# Designing a minibinder for a PepSY domain-containing protein

A lone tyrosine is the only aromatic residue in the target site considered here, sharing a helix with a leucine and several charged neighbours. The target is a PepSY domain-containing protein from a Gemmatimonadales bacterium, and the binder has 76 residues. However believable they look, all structures and binding effects below are computed, not measured.

Target sequence: MQAGRTVFSLALAAAALGVRPGPTQAQSNAKQYAVSTDKAMSAARTVLARQGFEVVRTAGDSAAQVIYYRRRDRGHGNGHGSLQRLVIRRVNRHVVFEEVNAAVRLDMEYELKL

Starting binder: NPDEEAYEEMRENLDTLGKRYPGDPERLEYLVRAYLREAAGSFSSARAFRRALERFLRETGNPQLRRIIEEFIREQ

In silico complex, binder last:
């Protein structure tokens, strides 16, 4: 069986993505929401189901929760939707939603009355 | 073509929104308007965004989306 694993990309360097080079831009631009992680997770599940996604699994810890999901409408047969993830990260007493499609994020805001 | 990619994403999102709130027109209108304000930044120019909205209006069969988007365009 030929694996065909000729992926000699520079992807290894991307692992340093978690660097905090400067507090001057990214953190000041990120929307933060004064809600508990549990409420944000509940809102995310409700919104994702309403928009035609299915949650595949969740993972995480006190710093961040990750919801793995995919589009149900496109997933019948061999054409299931791409696996996507939504990150709910704790920042002090707030949460930030990362890697989220705008339609999902906006409906979460509405669901949480924000 | 980045404007074509932006259009396809916008179309998918608008279609999704239009199917999911049949009994809640106020929520639909809020979400569509909020989404359109953000989606504008994905296009190369305001003119490109305006043309994308007009294209969507020609293609959509959803009367609620049509009304909301037509009003949105008038306000711009």
């Amino acid at each position: 069986m030929q694996a065909g694993r000729t992926v000699f990309s520079l992807a290894l360097a991307a692992a340093a993505l978690g660097v905090r080079p400067g507090p001057t831009q990214a953190q000041s631009n990120a929307k933060q929401y004064a809600v508990s992680t549990d409420k944000a997770m509940s809102a995310a599940r409700t919104v994702l189901a309403r928009q035609g996604f299915e949650v595949v699994r969740t993972a995480g810890d006190s710093a961040a929760q990750v919801i793995y999901y995919r589009r149900r409408d496109r997933g019948h047969g061999n054409g299931h939707g791409s696996l996507q993830r939504l990150v709910i990260r704790r920042v002090n007493r707030h949460v930030v939603f990362e890697e989220v499609n705008a339609a999902v994020r906006l409906d979460m805001e509405y669901e949480l009355k924000l | 073509n980045p404007d074509e990619e932006a259009y396809e994403e916008m179309r998918e999102n608008l279609d999704t929104l239009g199917k999911r709130y049949p009994g809640d027109p106020e929520r639909l209108e809020y979400l569509v308007r909020a989404y359109l304000r953000e989606a504008a930044g994905s296009f190369s120019s305001a003119r490109a965004f305006r043309r994308a909205l007009e294209r969507f209006l020609r293609e959509t069969g959803n009367p609620q989306l049509r009304r909301i988007i037509e009003e949105f365009i008038r306000e711009q």

Each candidate makes one change to the parent sequence, meaning the best binder up to that point, and is compared with it.

## p.Ala34Phe

Will the target be bound less tightly after p.Ala34Phe?

Prediction: Yes, less tightly. Ala34, in the binder's second helix, rests against target Leu106. With phenylalanine the complex cannot be placed reliably, so its contacts are unknown, but the ring may be too bulky for this spot. Alanine stays.

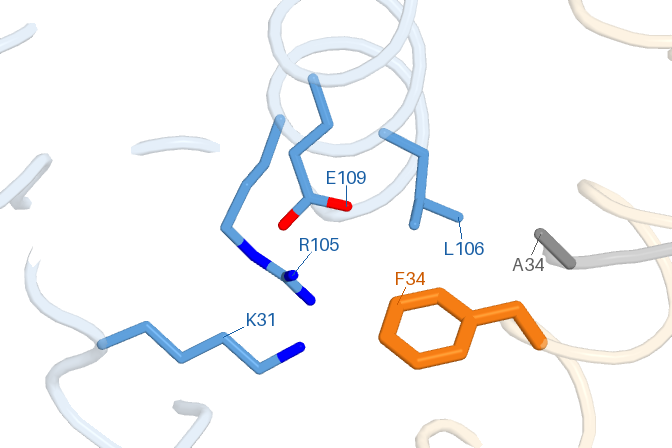
The binder's p.Ala34Phe change near target Lys31, Arg105, Leu106 and Glu109, with the old side chain gray, the new one orange and target residues blue. Dashes in these pictures mark polar contacts in a single prediction; the text follows the consensus of the predictions, so the two can differ.

## p.Tyr30Phe

Is p.Tyr30Phe an upgrade over the parent sequence for binding?

Prediction: No, it's a downgrade. Binder Tyr30, also in the second helix, lies against the site's tyrosine, Tyr110. Removing its hydroxyl leaves the binding arrangement uncertain. No hydrogen bond is assigned to that hydroxyl, so the contacts do not explain the loss. Tyrosine stays.

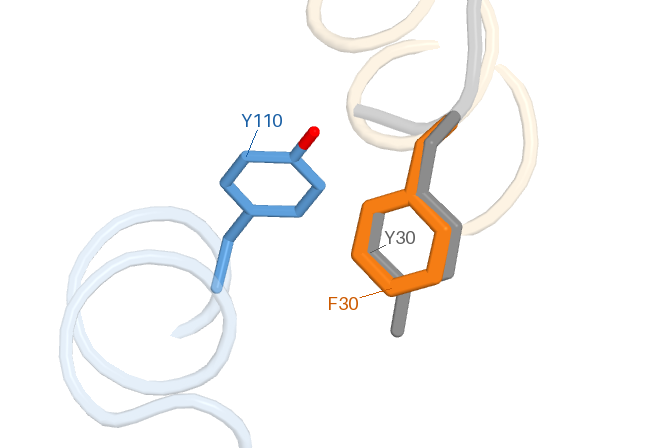
The p.Tyr30Phe change beside target Tyr110.

## p.Ala34Ile

Can p.Ala34Ile be regarded as beneficial for engagement of the target?

Prediction: No, it is detrimental. Alanine's contact with target Leu106 again gives way to an unreliable model. Isoleucine is branched close to the backbone and, like phenylalanine, may need more room than is available. The change is dropped.

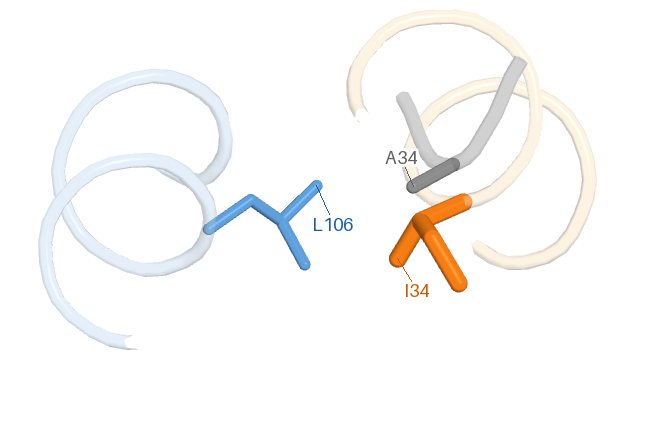
The p.Ala34Ile change beside target Leu106.

## p.Glu5Asp

Does p.Glu5Asp loosen the binder's hold on the target?

Prediction: No, the hold is much tighter. Position 5, early in the binder's first helix, makes no lasting contact with the target as either acid. Elsewhere, binder Glu12 gains a salt bridge to target Arg71. The shorter side chain may subtly alter how the helix sits, though any such effect is indirect. This candidate becomes the parent sequence.

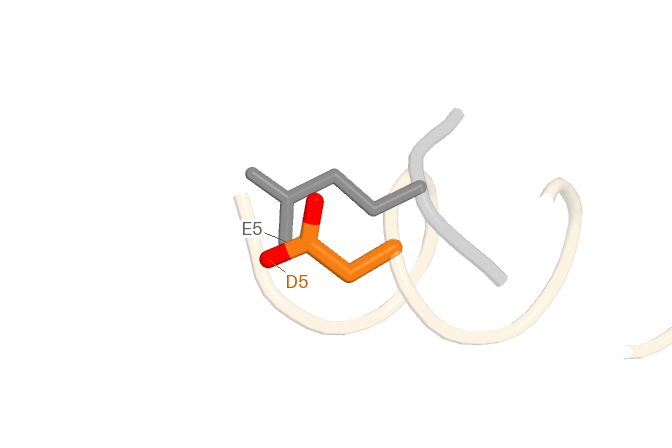
The p.Glu5Asp change, with no target residue near enough to draw.

## p.Arg11Lys

Does p.Arg11Lys upgrade binding relative to the parent sequence?

Prediction: No, it downgrades it. Neither side chain at this first-helix position touches the target consistently, and both are positive. Nearby, however, binder Asn13 loses its hydrogen bond to target Asn101, which may account for the decline. Arginine stays.

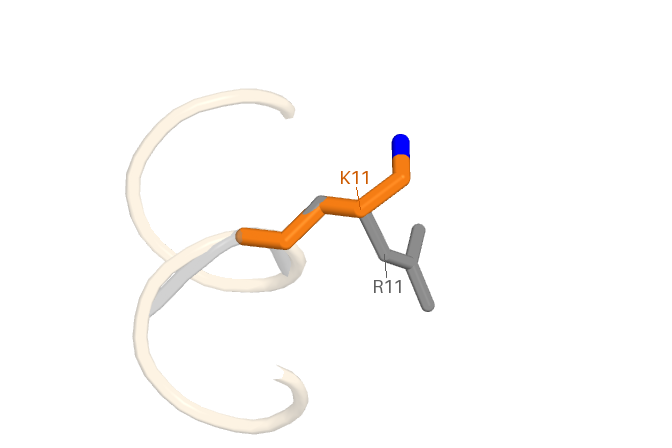
The p.Arg11Lys change, with the old binder laid onto the new pose and no target residue near enough to draw.

## p.Asp24Asn

Does engagement of the target benefit from p.Asp24Asn?

Prediction: Yes, it benefits. Position 24, in the binder loop between the first two helices, has no stable contact with the target before or after. Removing a negative charge might ease repulsion from target Asp107 and Glu111 or settle the loop, but the contacts offer no evidence for either. Asn24 joins Asp5 in the parent sequence.

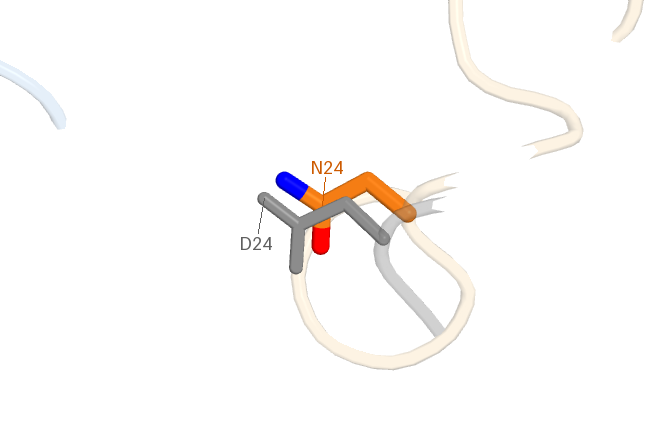
The p.Asp24Asn change, with no target residue near enough to draw.

## p.Arg20Tyr

Will the target be held less tightly after p.Arg20Tyr?

Prediction: No, more tightly. At the end of the binder's first helix, Arg20 lies against target Arg50 and Gln51 and hydrogen-bonds to the Arg50 backbone. Tyrosine gives up that bond but still meets both residues and also covers target Gly52. A flat, neutral ring plausibly suits the exposed backbone of a glycine, and it removes a positive charge from arginine-rich surroundings. Tyr20 is carried forward.

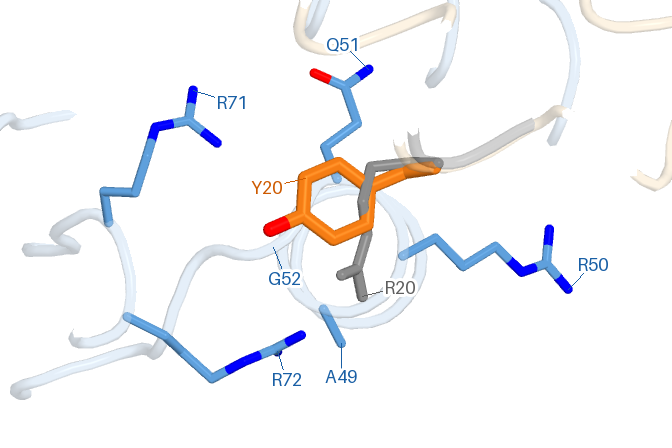
The p.Arg20Tyr change near target Arg50, Gln51, Gly52 and Arg71.

## p.Glu8Leu

Is p.Glu8Leu a step up from the parent sequence for binding?

Prediction: No, it's a sideways move. Neither glutamate nor leucine at this first-helix position engages the target steadily, so the added hydrophobic surface probably has nothing there to cover. Glutamate stays.

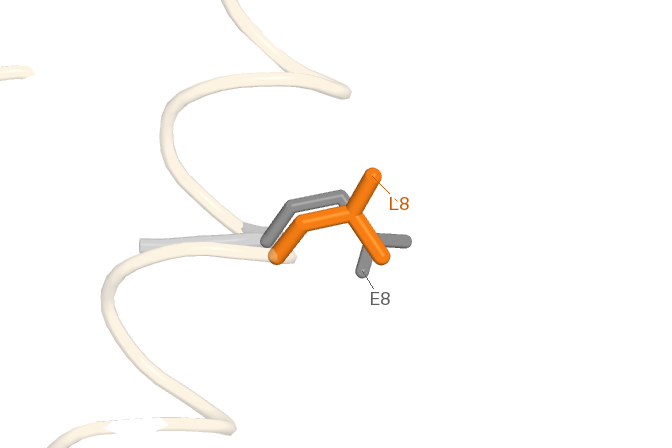
The p.Glu8Leu change, with no target residue near enough to draw.

## p.Asn13Glu

Can p.Asn13Glu be counted as beneficial for engaging the target?

Prediction: No, it is highly detrimental. Asn13, in the binder's first helix, hydrogen-bonds to target Asn101 and touches Ala103. Glutamate still touches Asn101 but loses both that bond and the Ala103 contact. Binder Tyr21 gains a hydrogen bond to target Gln51, evidently without compensating. The longer, charged side chain seems a poor substitute for a compact amide, and asparagine stays.

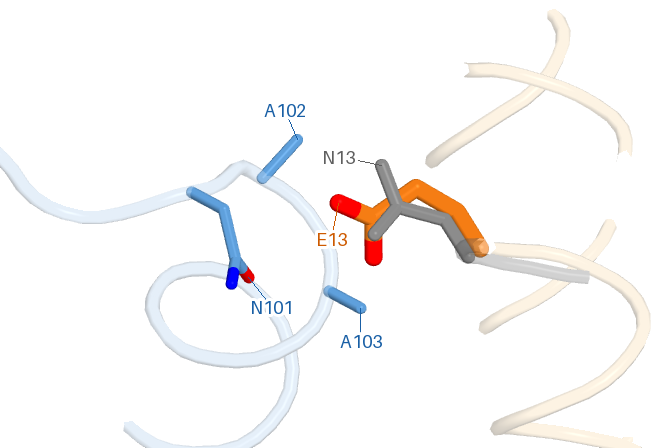
The p.Asn13Glu change near target Asn101, Ala102 and Ala103.

## p.Tyr20Leu

Is the target bound less tightly with p.Tyr20Leu?

Prediction: Yes, far less tightly. Leucine reaches only target Gln51, losing Arg50 and Gly52. Other contacts go too: binder Asn13 with target Ala103, binder Glu38 with target Leu106, and a hydrogen bond that binder Thr16 makes to target Arg71 in the parent sequence. Hydrophobicity alone appears insufficient without the ring's breadth. The change is dropped.

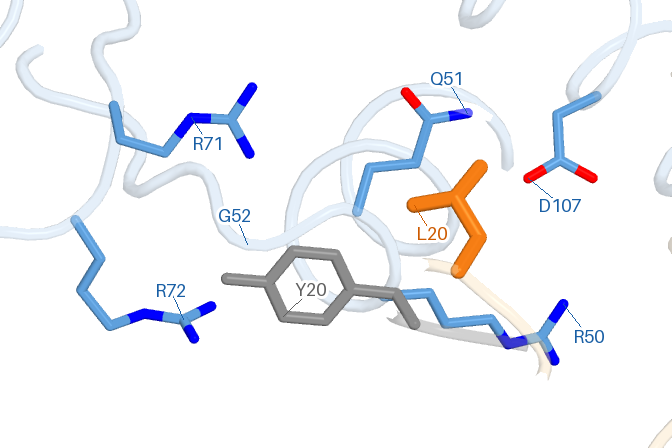
The p.Tyr20Leu change near target Arg50, Gln51, Gly52 and Arg71.

## p.Tyr20Phe

Would p.Tyr20Phe be an upgrade for binding?

Prediction: No, it's a downgrade, though a milder one than leucine. Phenylalanine preserves the contacts with target Arg50, Gln51 and Gly52, and binder Tyr21 now touches Gln51 too. The ring seems to supply the fit, while the hydroxyl adds something these contacts do not reveal. The parent sequence keeps Tyr20.

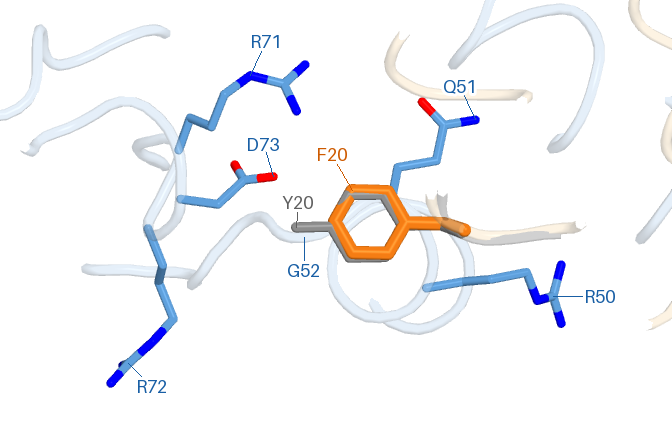
The p.Tyr20Phe change near target Arg50, Gln51, Gly52 and Arg71.

## p.Tyr21Phe

Is p.Tyr21Phe beneficial for engagement of the target?

Prediction: No, it is strongly detrimental. Binder Tyr21, in the loop after the first helix, rests against target Arg50 and Asp107 and hydrogen-bonds to the latter. Phenylalanine touches both, plus Gln51, but has no hydroxyl to offer the aspartate. Binder Thr16 also loses its bond to target Arg71. The hydroxyl probably anchors this loop, and tyrosine stays.

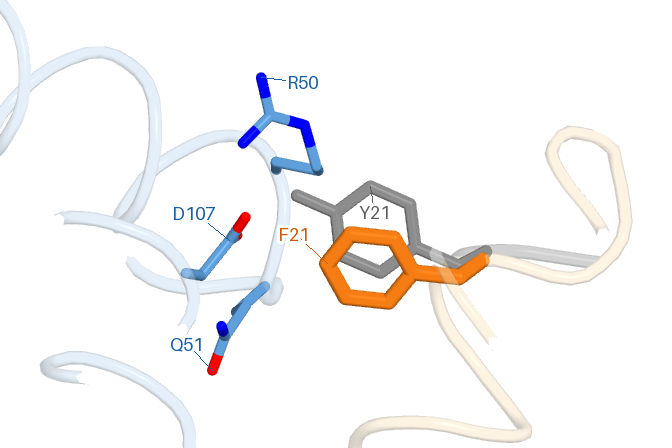
The p.Tyr21Phe change near target Arg50, Gln51 and Asp107.

## p.Ala34Pro

Will binding be less tight after p.Ala34Pro?

Prediction: Yes, much less tight. Proline still meets target Leu106, but binder Tyr35 and Glu38 lose their contacts with it, even as binder Tyr21 gains a hydrogen bond to target Arg50. Proline cannot donate a backbone hydrogen bond and likely distorts the helix. Together with phenylalanine and isoleucine, this suggests that position 34 needs a residue both small and comfortable in a helix. Alanine remains.

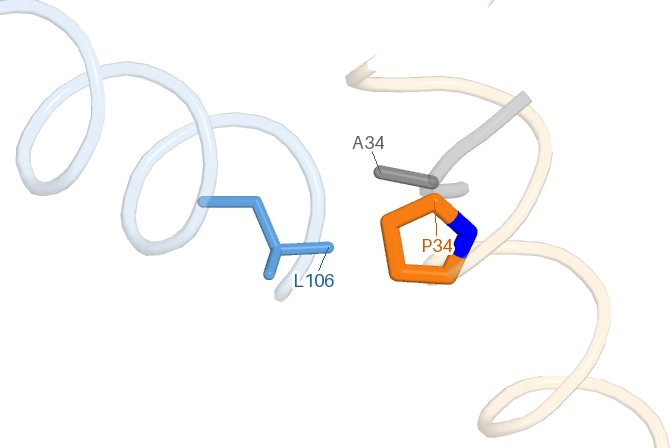
The p.Ala34Pro change beside target Leu106.

## p.Tyr20Gln

Does p.Tyr20Gln rank as an upgrade over the parent sequence for binding?

Prediction: No, it's a large downgrade. Glutamine keeps contact with target Arg50 and Gln51 but misses Gly52. Of the residues tried here, only the aromatic ones reach that glycine, which supports a role for a broad, rigid ring. The change is dropped.

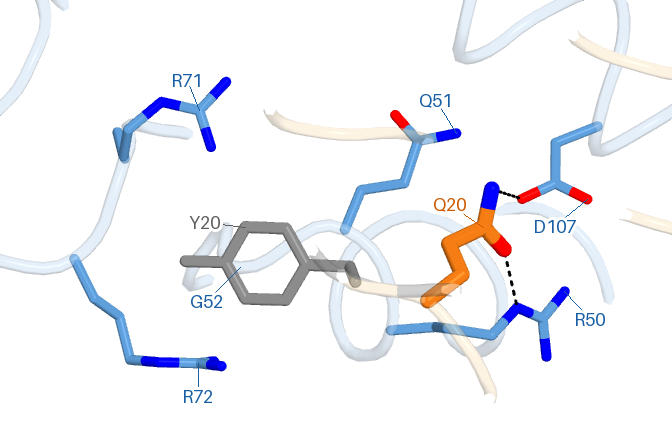
The p.Tyr20Gln change near target Arg50, Gln51, Gly52 and Arg71.

## p.Arg27Tyr

Can p.Arg27Tyr be considered beneficial for target engagement?

Prediction: No, it is severely detrimental. Arg27, in the binder's second helix, forms salt bridges with target Asp107 and Glu111 and leans on Tyr110. With tyrosine, no dependable binding arrangement emerges. A neutral ring cannot pair with those acids, and that presumably outweighs any relief from arginine's closeness to the like-charged target Arg50. Arginine stays.

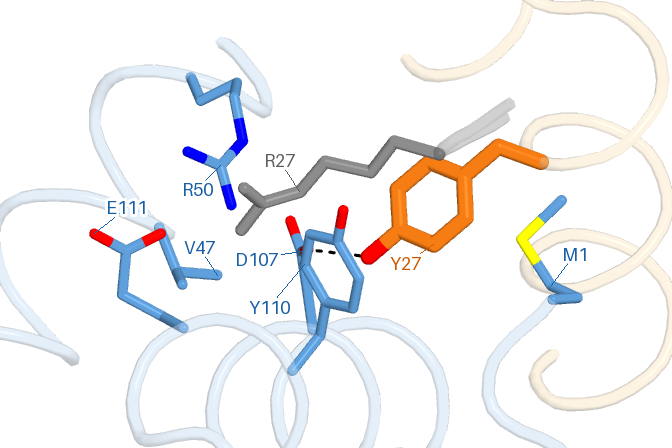
The p.Arg27Tyr change near target Arg50, Asp107, Tyr110 and Glu111.

## p.Leu31Lys

Will the binder grip the target less tightly after p.Leu31Lys?

Prediction: Yes, far less tightly. Binder Leu31, in the second helix, sits against target Leu106 and Asp107. With lysine the model is too uncertain to assign contacts. Although the aspartate could offer a charge partner, placing a charge in this hydrophobic contact probably costs more than it returns. Leucine stays.

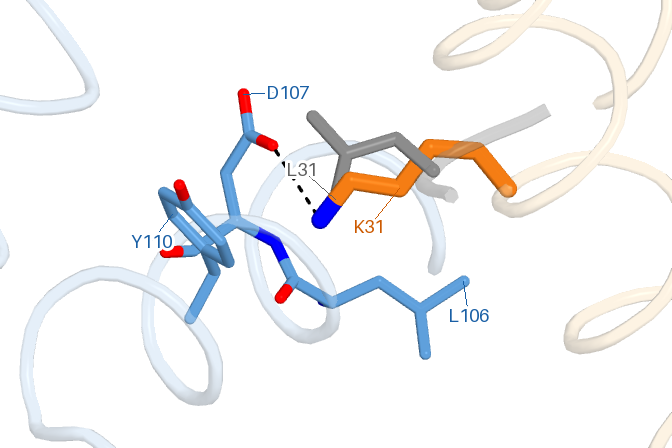
The p.Leu31Lys change near target Leu106, Asp107 and Tyr110.

## What does this target want from a binder?

The best design overall carries p.Glu5Asp, p.Asp24Asn and p.Arg20Tyr. It is predicted to bind far better than the starting binder, and its interface is modelled with confidence.

Final binder: NPDEDAYEEMRENLDTLGKYYPGNPERLEYLVRAYLREAAGSFSSARAFRRALERFLRETGNPQLRRIIEEFIREQ

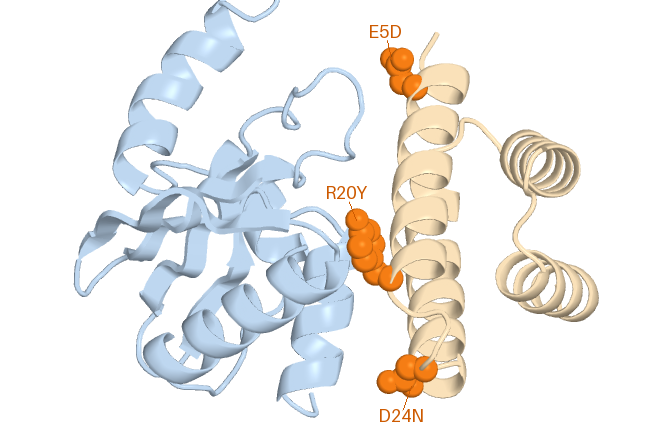
The final complex, with the target pale blue, the binder pale orange and the side chains that differ from the start as orange spheres.

Along the binder's second helix, the predictions favor hydrophobic Leu31 and small Ala34 against target Leu106, tyrosine at position 30 against target Tyr110, and positive Arg27 facing target Asp107 and Glu111. Binder Tyr35 also covers Leu106, and binder Glu38 pairs with target Arg105, though neither position is varied here.

Along the first helix and its loop, they favor Asn13's amide for target Asn101, Tyr20's ring across target Arg50, Gln51 and Gly52, and Tyr21's hydroxyl for target Asp107. Away from direct contact they prefer binder Asp5, Arg11 and Asn24, for less certain reasons. The Glu12 salt bridge that accompanies Asp5 is not among the final design's contacts.

The predictions argue against bulk or proline at binder position 34, lysine at 31, glutamate at 13, losing the charge at 27 or the ring at 20, and removing the hydroxyl from Tyr20, Tyr21 or Tyr30.